# Fitting a nanobody to MabA

A site that mixes hydrophobic side chains with exposed backbone and charged groups poses a chemical problem: a binder must cover the greasy surfaces while leaving the polar groups with partners. The target here, the bacterial 3-oxoacyl-[acyl-carrier-protein] reductase MabA, presents such a site. All structures and binding outcomes below are predictions from a computational model, not assay measurements.

Target sequence: MSAGPRLDGRRVLVTGAGQGIGRGIALACAQAGAEVLVNDLRAERCEEVAGEIRSAGGTAASAPFDVTDYDAVTAALAAHAPPDVLVNNAGNAGAEGFATRARFAETEPADWEAFLRVNLYGVLHCTRAVLPAMVSNKWGRVLTVVSDAGRAGDPGGAVYGAAKAGAAGLTRSLALENGRYNITANNISLGTMRTPLTEPLWAEQADSPQAKAILQNYAIRRPGVPDDVTNLVLLLASDQGSWITGQTICVNGGFSFAL

Starting nanobody: QVQLQESGGGLVQAGGSLKLSCTASGLTDNTIDLGWFRQIARKKREFVASILVETGITNYLDSVKGRFIISRDDAKNTLYLQMNSLKPEDTAVYYCAALVSLSDYSPSDSITYWGQGTQVTVSS

A model of the two together, with the target as the first chain:
Amino acid sequence: MSAGPRLDGRRVLVTGAGQGIGRGIALACAQAGAEVLVNDLRAERCEEVAGEIRSAGGTAASAPFDVTDYDAVTAALAAHAPPDVLVNNAGNAGAEGFATRARFAETEPADWEAFLRVNLYGVLHCTRAVLPAMVSNKWGRVLTVVSDAGRAGDPGGAVYGAAKAGAAGLTRSLALENGRYNITANNISLGTMRTPLTEPLWAEQADSPQAKAILQNYAIRRPGVPDDVTNLVLLLASDQGSWITGQTICVNGGFSFAL
Amino acid sequence: QVQLQESGGGLVQAGGSLKLSCTASGLTDNTIDLGWFRQIARKKREFVASILVETGITNYLDSVKGRFIISRDDAKNTLYLQMNSLKPEDTAVYYCAALVSLSDYSPSDSITYWGQGTQVTVSS
Repeated sequence: MSAGPRLDGRRVLVTGAGQGIGRGIALACAQAGAEVLVNDLRAERCEEVAGEIRSAGGTAASAPFDVTDYDAVTAALAAHAPPDVLVNNAGNAGAEGFATRARFAETEPADWEAFLRVNLYGVLHCTRAVLPAMVSNKWGRVLTVVSDAGRAGDPGGAVYGAAKAGAAGLTRSLALENGRYNITANNISLGTMRTPLTEPLWAEQADSPQAKAILQNYAIRRPGVPDDVTNLVLLLASDQGSWITGQTICVNGGFSFAL
Repeated sequence: QVQLQESGGGLVQAGGSLKLSCTASGLTDNTIDLGWFRQIARKKREFVASILVETGITNYLDSVKGRFIISRDDAKNTLYLQMNSLKPEDTAVYYCAALVSLSDYSPSDSITYWGQGTQVTVSS
């Protein structure tokens, strides 16, 4: 007997689902019975994950689009039945490099756009595109993956943190506006995550001073993995999540506390 | 595993030019930035130049702007630093560096990989 919440009859859009946490969320939703729209910027990643879901007996379709391009978002979604569940997972923590890891006072406005476009406007675009159908149908779930960098602060990551905090703020307003339509909106705030892409690096760096310094800030002293996140996603996306809205729930190994 | 190896250092007269190369292996999709740092004896390593992997945007230390040019050859996995109009104060060990993210959600959770360094000496 399956132990988790079910998504039978639900259509789930996961942005940034071609790899990492987004792939894990897409797989878990399909295993729970959802039809999954797999989004990524790169079409080949979408097809790979959608094919993986279908090979396992699930239902999925590839939906490649750039979340920063509202016209592309609306065009791509018009090719499919409207989602019941949106998981905003697409993000860009990596636009800052050696030069842009400087303190905020040493940044320039042109440096900020890469973070704002994906992490904030991408959430605005996708949420705006799916929300009208949820309102019409009187049912919906909007889940937004955010970061402890936006909640607790992260030196050198100020603009990324601002974007993620802004996305978190949108969730609270949507919860208040749309609760009457049986729509919930919640944030999932992540700490450091180990994915298949980063797994060799974590194994390679297990004894390094840099990895140890990262992990000493965690009560549970390991990086998170996709499975640490997916059960919460399933709960919040399901009918069992109907009384949870407007919240930020941290999946962060105790890195910080929501008080 | 990311590995970096510099070459092209040496002795050059003030006003001269030198081109450094860095061959890289093991670069992954979570590589954020590639760059050059230098270390003058008994001082901390200082940033010289970088090129963002995704966008190609370049950044330079103010004192080298207009004299140094960073570039990449993706087909050869090679990073270059063209150093023109060299000055004695440019004398240092030059290091190739790769900034690699350990996390999609915490930008400060990254590791820098370093090469072994190559000596550049600029004589008067």

Numbering is sequential along each chain and follows no antibody scheme. Initially, the binder's CDR3 loop reaches target Ile21, Tyr160 and Trp202, while several binder side chains surround target Phe98. Each trial mutates the template, the best design so far, and is compared with it.

## Trial 1: Y105F and S110Y

What happens when CDR3 loses a hydroxyl through Y105F and gains a ring through S110Y?

Prediction: The pair is beneficial and enters the template. Binder Phe105 gives up tyrosine's hydrogen bond to target Asn89 but keeps its hydrophobic neighbors, Ile21, Val145, Leu190 and Met193. Binder Tyr110 rests against target Ala93 and Gly94, whereas serine made little contact. The added packing may help, but neither mutation is tested alone.

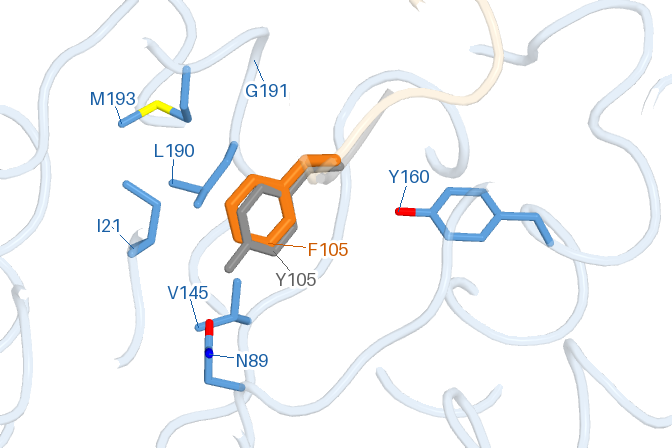
Y105F near target Ile21, Asn89 and Met193, with the old side chain gray, the new one orange and target residues blue. Dashes in these pictures mark polar contacts in a single prediction; a bond that most other predictions lack is treated as absent in the text.

## Trial 2: L34M

How does the more flexible side chain of L34M fare in CDR1?

Prediction: L34M is deleterious. Both leucine and methionine only graze target Phe98, but binder Phe47 loses its packing against that ring, suggesting an indirect effect. Leucine stays.

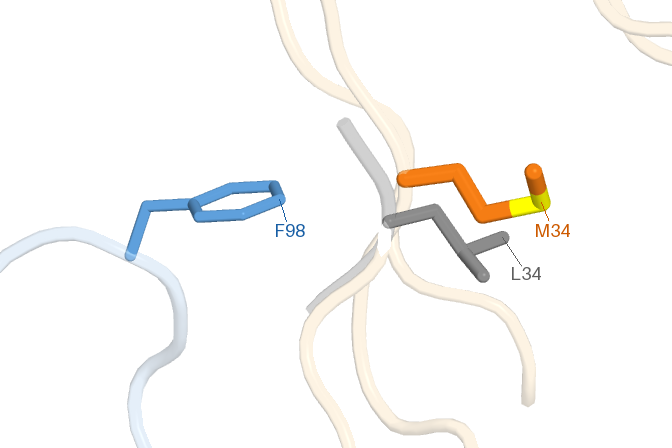
L34M beside target Phe98.

## Trial 3: D104G

What follows when D104G removes a CDR3 side chain?

Prediction: The effect is strongly deleterious, and aspartate is retained. Binder Asp104 hardly contacts target Ala93, yet the variant cannot be placed reliably on MabA. The contacts do not explain this; glycine may make the loop too flexible.

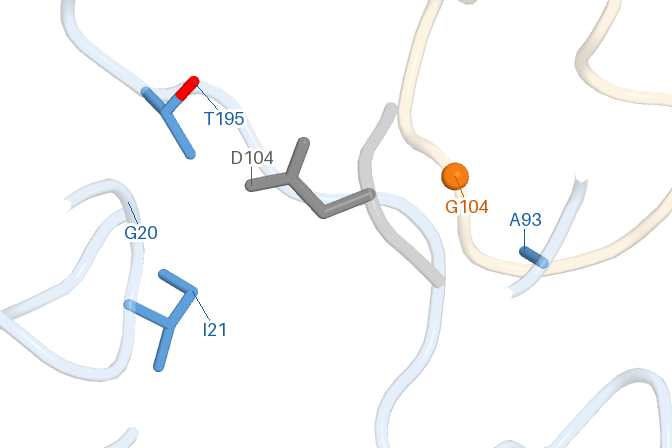
D104G overlaid on the template's pose, near target Ile21, Ala93 and Thr195.

## Trial 4: N30S, D33R and Y113F

How do N30S and Y113F combine with the charge reversal D33R?

Prediction: Together they are strongly deleterious, so the template stands. No dependable binding mode emerges. In the template, binder Asn30 and Tyr113 are peripheral, while Asp33 lies against target Gly97 and Phe98 and hydrogen-bonds to the latter's backbone. Arginine's side chain cannot accept such a bond, making it a plausible but unproven cause.

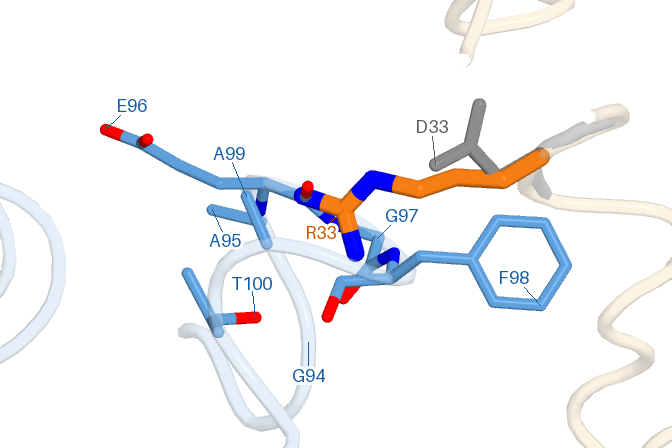
D33R overlaid on the template's pose, beside the target loop from Gly94 to Thr100.

## Trial 5: A97Y, F105M and Y113R

What do A97Y, F105M and Y113R do to CDR3?

Prediction: This set is highly deleterious and is dropped. The variant's position is uncertain. Tyrosine could crowd target Phe98 where binder Ala97 fits, and methionine may suit target Ile21 and Met193 less well than binder Phe105 does. Binder Tyr113 had little contact to lose.

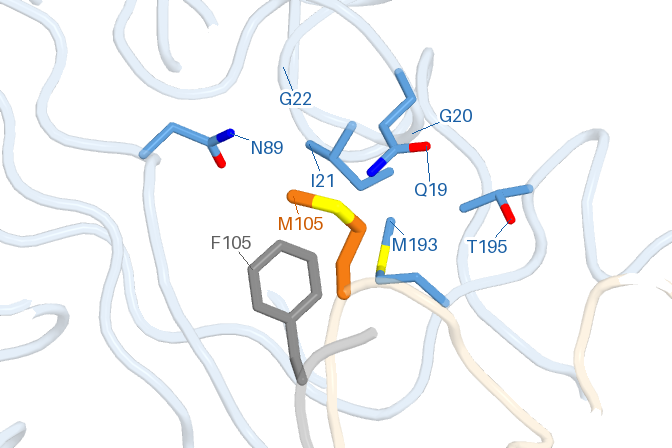
F105M overlaid on the template's pose, near target Ile21, Asn89 and Met193.

## Trial 6: G35R, Y110F and T112Y

How does the binder respond to G35R, Y110F and T112Y?

Prediction: A strongly deleterious result leaves the template unchanged. The model finds no convincing complex. Binder Gly35 skims target Phe98 and binder Thr112 sits against it, so enlarging both may overfill that space. The effect of removing binder Tyr110's hydroxyl cannot be separated out.

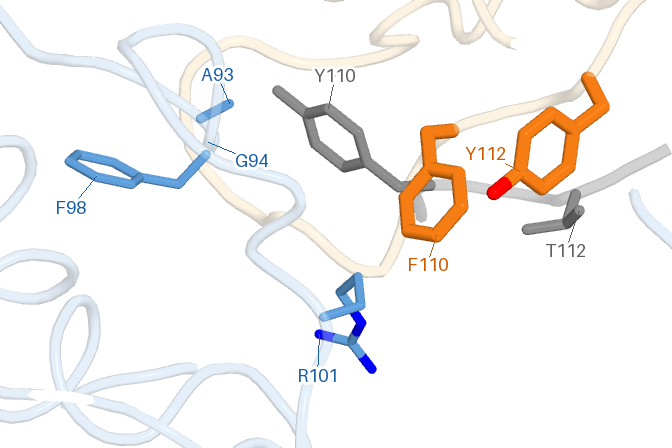
Y110F and T112Y with target Ala93, Gly94, Phe98 and Arg101.

## Trial 7: D33S

What does D33S, a smaller, uncharged replacement in CDR1, do alone?

Prediction: It is deleterious, so Asp33 remains in the binder. Serine still touches target Phe98 but loses the hydrogen bond to its backbone and the contact with Gly97. Aspartate's longer reach and carboxylate appear to suit this exposed loop backbone.

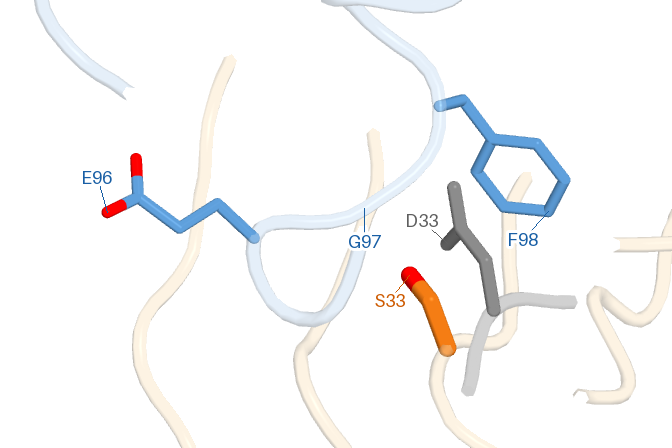
D33S beside target Glu96, Gly97 and Phe98.

## Trial 8: L34W, S103L and I111S

What comes of redistributing hydrophobic bulk through L34W, S103L and I111S?

Prediction: The combination is severely deleterious and is discarded. Its docking is unresolved. Leucine cannot reproduce binder Ser103's hydrogen bond to target Thr192, and serine offers target Gln210 less surface than binder Ile111 does. Either loss, or tryptophan's bulk, could be responsible.

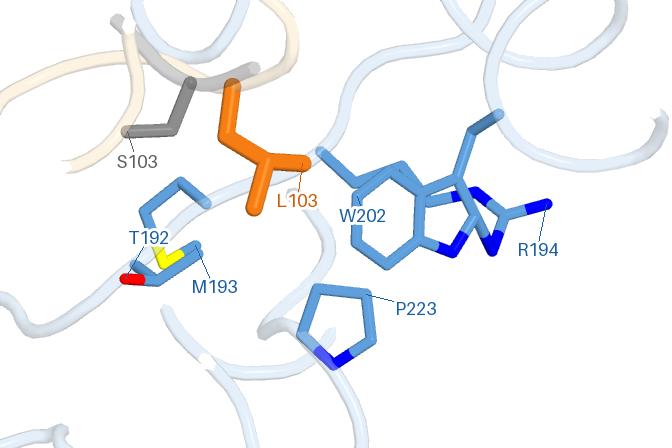
S103L near target Thr192, Met193 and Trp202.

## Trial 9: D29Q, P107D and S108H

Where do D29Q in CDR1 and P107D and S108H in CDR3 lead?

Prediction: They are strongly deleterious as a group, and none is kept. No trustworthy arrangement is found. In the template, binder Asp29 is marginal, Pro107 meets target Ala93, Gly157 and Tyr160, and binder Ser108's backbone hydrogen-bonds to target Asp154. Replacing proline may loosen the loop while bringing a like charge near that aspartate.

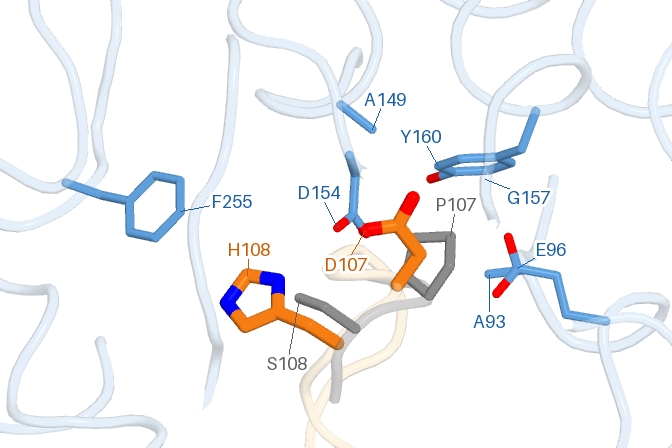
P107D and S108H among target Ala93, Asp154, Gly157 and Tyr160.

## Trial 10: S106K

How does S106K, with its long, positive side chain, affect CDR3?

Prediction: S106K is beneficial and joins the template. Serine made only glancing contacts, whereas lysine lies against target Gly191. Nearby, binder Ser103 gains a hydrogen bond to target Met193's backbone, and binder Tyr110's backbone gains one to target Arg101. Target Asp154 might favor the charge, but no salt bridge appears in this structure.

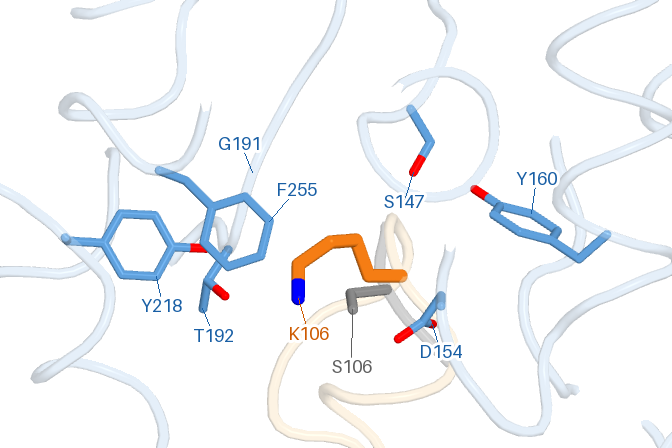
S106K with target Asp154, Gly191 and Phe255.

## Trial 11: L34Q

What if L34Q makes this CDR1 position polar?

Prediction: The mutation is deleterious and is not adopted. Glutamine, like leucine, scarcely reaches target Phe98, while binder Lys106 loses contact with target Gly191. This position usually faces a nanobody's core, where an amide may support the loops poorly.

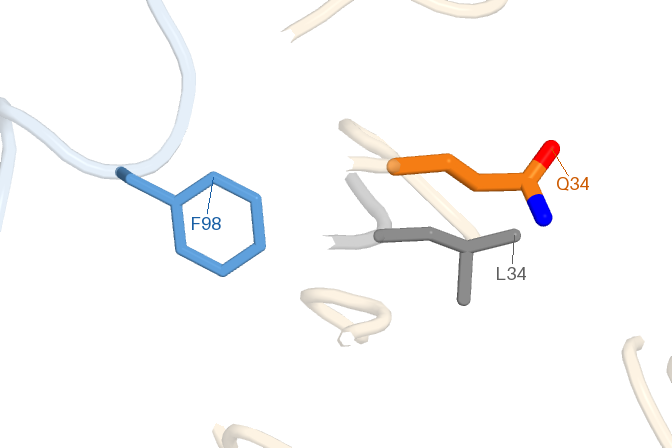
L34Q beside target Phe98.

## Trial 12: D29F, I32Q and L34P

What results from remodeling CDR1 with D29F, I32Q and L34P?

Prediction: The net effect is deleterious, and the template holds. Binder Phe29 finds no steady partner, Gln32 loses isoleucine's packing against target Ala95, and binder Asp33 releases target Phe98, perhaps because the adjacent proline distorts the backbone. New contacts, including a salt bridge from binder Lys106 to target Asp154, apparently do not compensate.

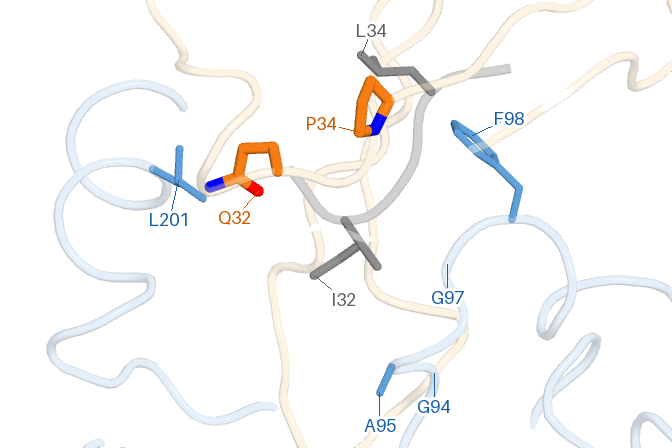
I32Q and L34P with target Ala95, Phe98 and Leu201.

## Trial 13: D33S, S50D and A97P

How does D33S fare alongside S50D and A97P?

Prediction: The trio is deleterious and is set aside. Binder Asp50, in CDR2, now supplies a hydrogen bond to target Phe98's backbone, and all three new residues touch Phe98. Binder Ser33 again lacks the contact with target Gly97, so relocating the carboxylate seems insufficient, although proline may carry its own cost.

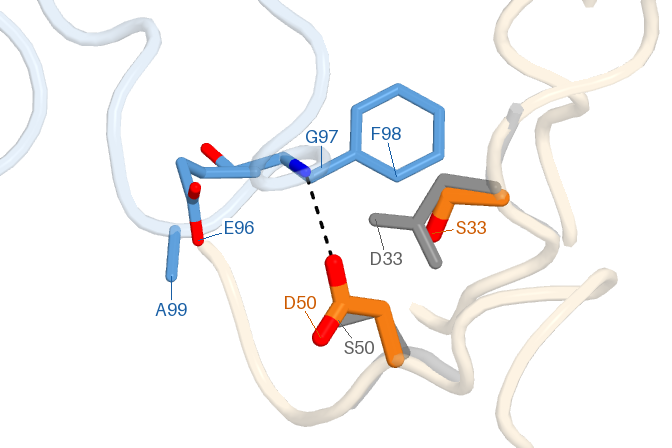
D33S and S50D along target Glu96 to Ala99.

## Trial 14: L34F, L102F and Y113F

What happens when L34F, L102F and Y113F each introduce phenylalanine?

Prediction: The result is beneficial, and all three are carried forward. Binder Phe102 keeps leucine's contacts with target Leu201, Trp202 and Ile214 and adds Gln205, plausibly filling this helical patch better. Binder Phe113 loses a hydrogen bond to target Gln205 but stays against Gln210, while binder Phe34 remains marginal to the interface. Individual contributions are unknown.

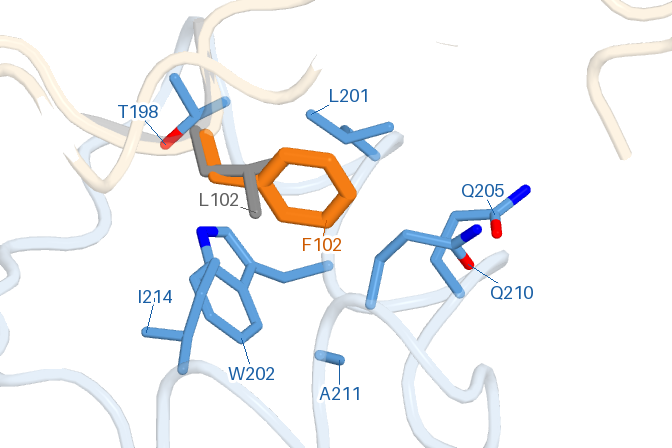
L102F among target Leu201, Trp202, Gln205 and Ile214.

## Trial 15: P107L

What does exchanging a rigid ring for a branched chain through P107L do?

Prediction: P107L is deleterious, so proline stays. Leucine adds contacts with target Ala93 and Gly156, and its backbone hydrogen-bonds to Asp154. However, binder Phe102, Phe105 and Lys106 lose contact with target Gln205, Val145 and Gly191, respectively. The local gains seem to cost the rest of CDR3 its fit.

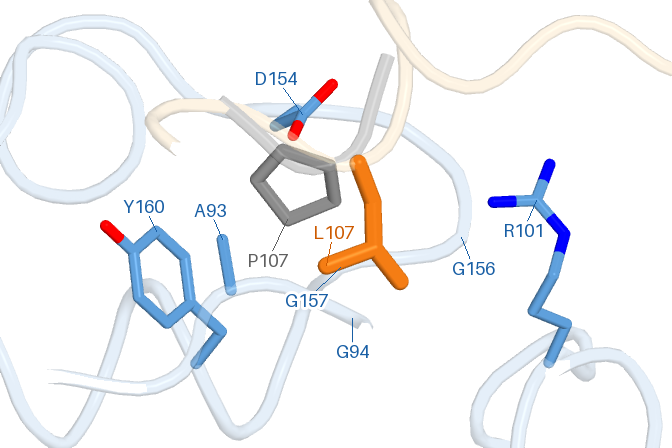
P107L near target Ala93, Asp154, Gly156 and Tyr160.

## Trial 16: F34L, K106S and Y110S

What if F34L, K106S and Y110S restore three starting residues?

Prediction: The reversal is strongly deleterious and is rejected. The variant has no well-defined placement. It removes the side chains of binder Lys106, which meets target Gly191 and Phe255, and binder Tyr110, which covers target Ala93 and Gly94. Those losses probably matter, though F34L may contribute.

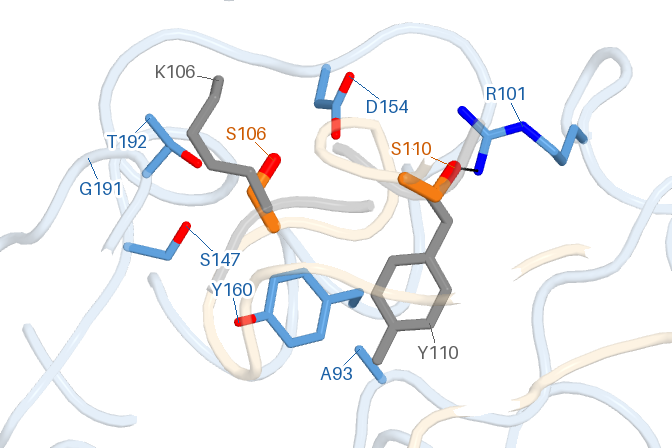
K106S and Y110S with target Ala93, Arg101, Asp154 and Gly191.

## The nanobody and its target

The best design comes from trial 14 and carries L34F, L102F, Y105F, S106K, S110Y and Y113F. It is predicted to be far better than the start, with moderate confidence in its interface.

Final nanobody: QVQLQESGGGLVQAGGSLKLSCTASGLTDNTIDFGWFRQIARKKREFVASILVETGITNYLDSVKGRFIISRDDAKNTLYLQMNSLKPEDTAVYYCAALVSFSDFKPSDYITFWGQGTQVTVSS

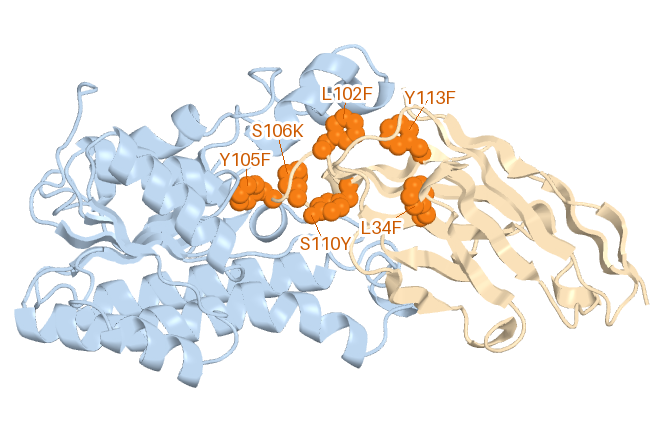
The whole final complex, with MabA pale blue, the nanobody pale orange and side chains that differ from the start as orange spheres.

The predictions favor a CDR3 that presents aromatic rings to three patches: Phe102 to the helical surface around target Trp202, Phe105 to the hydrophobic pocket around target Ile21, and Tyr110 to target Ala93 and Gly94. Between these rings, they favor a small hydrogen-bonding Ser103, along with Asp104, a long Lys106 and a rigid Pro107, the last three supported by single mutations.

Around target Phe98, the favored binder keeps Asp33 for the backbone hydrogen bond, hydrophobic Phe37, Phe47 and Leu99, and small residues at 35, 50, 97 and 112. Binder position 34 does best with leucine or, in combination, phenylalanine. The predictions argue against crowding target Phe98, loosening CDR3, or adding local contacts at the expense of established ones.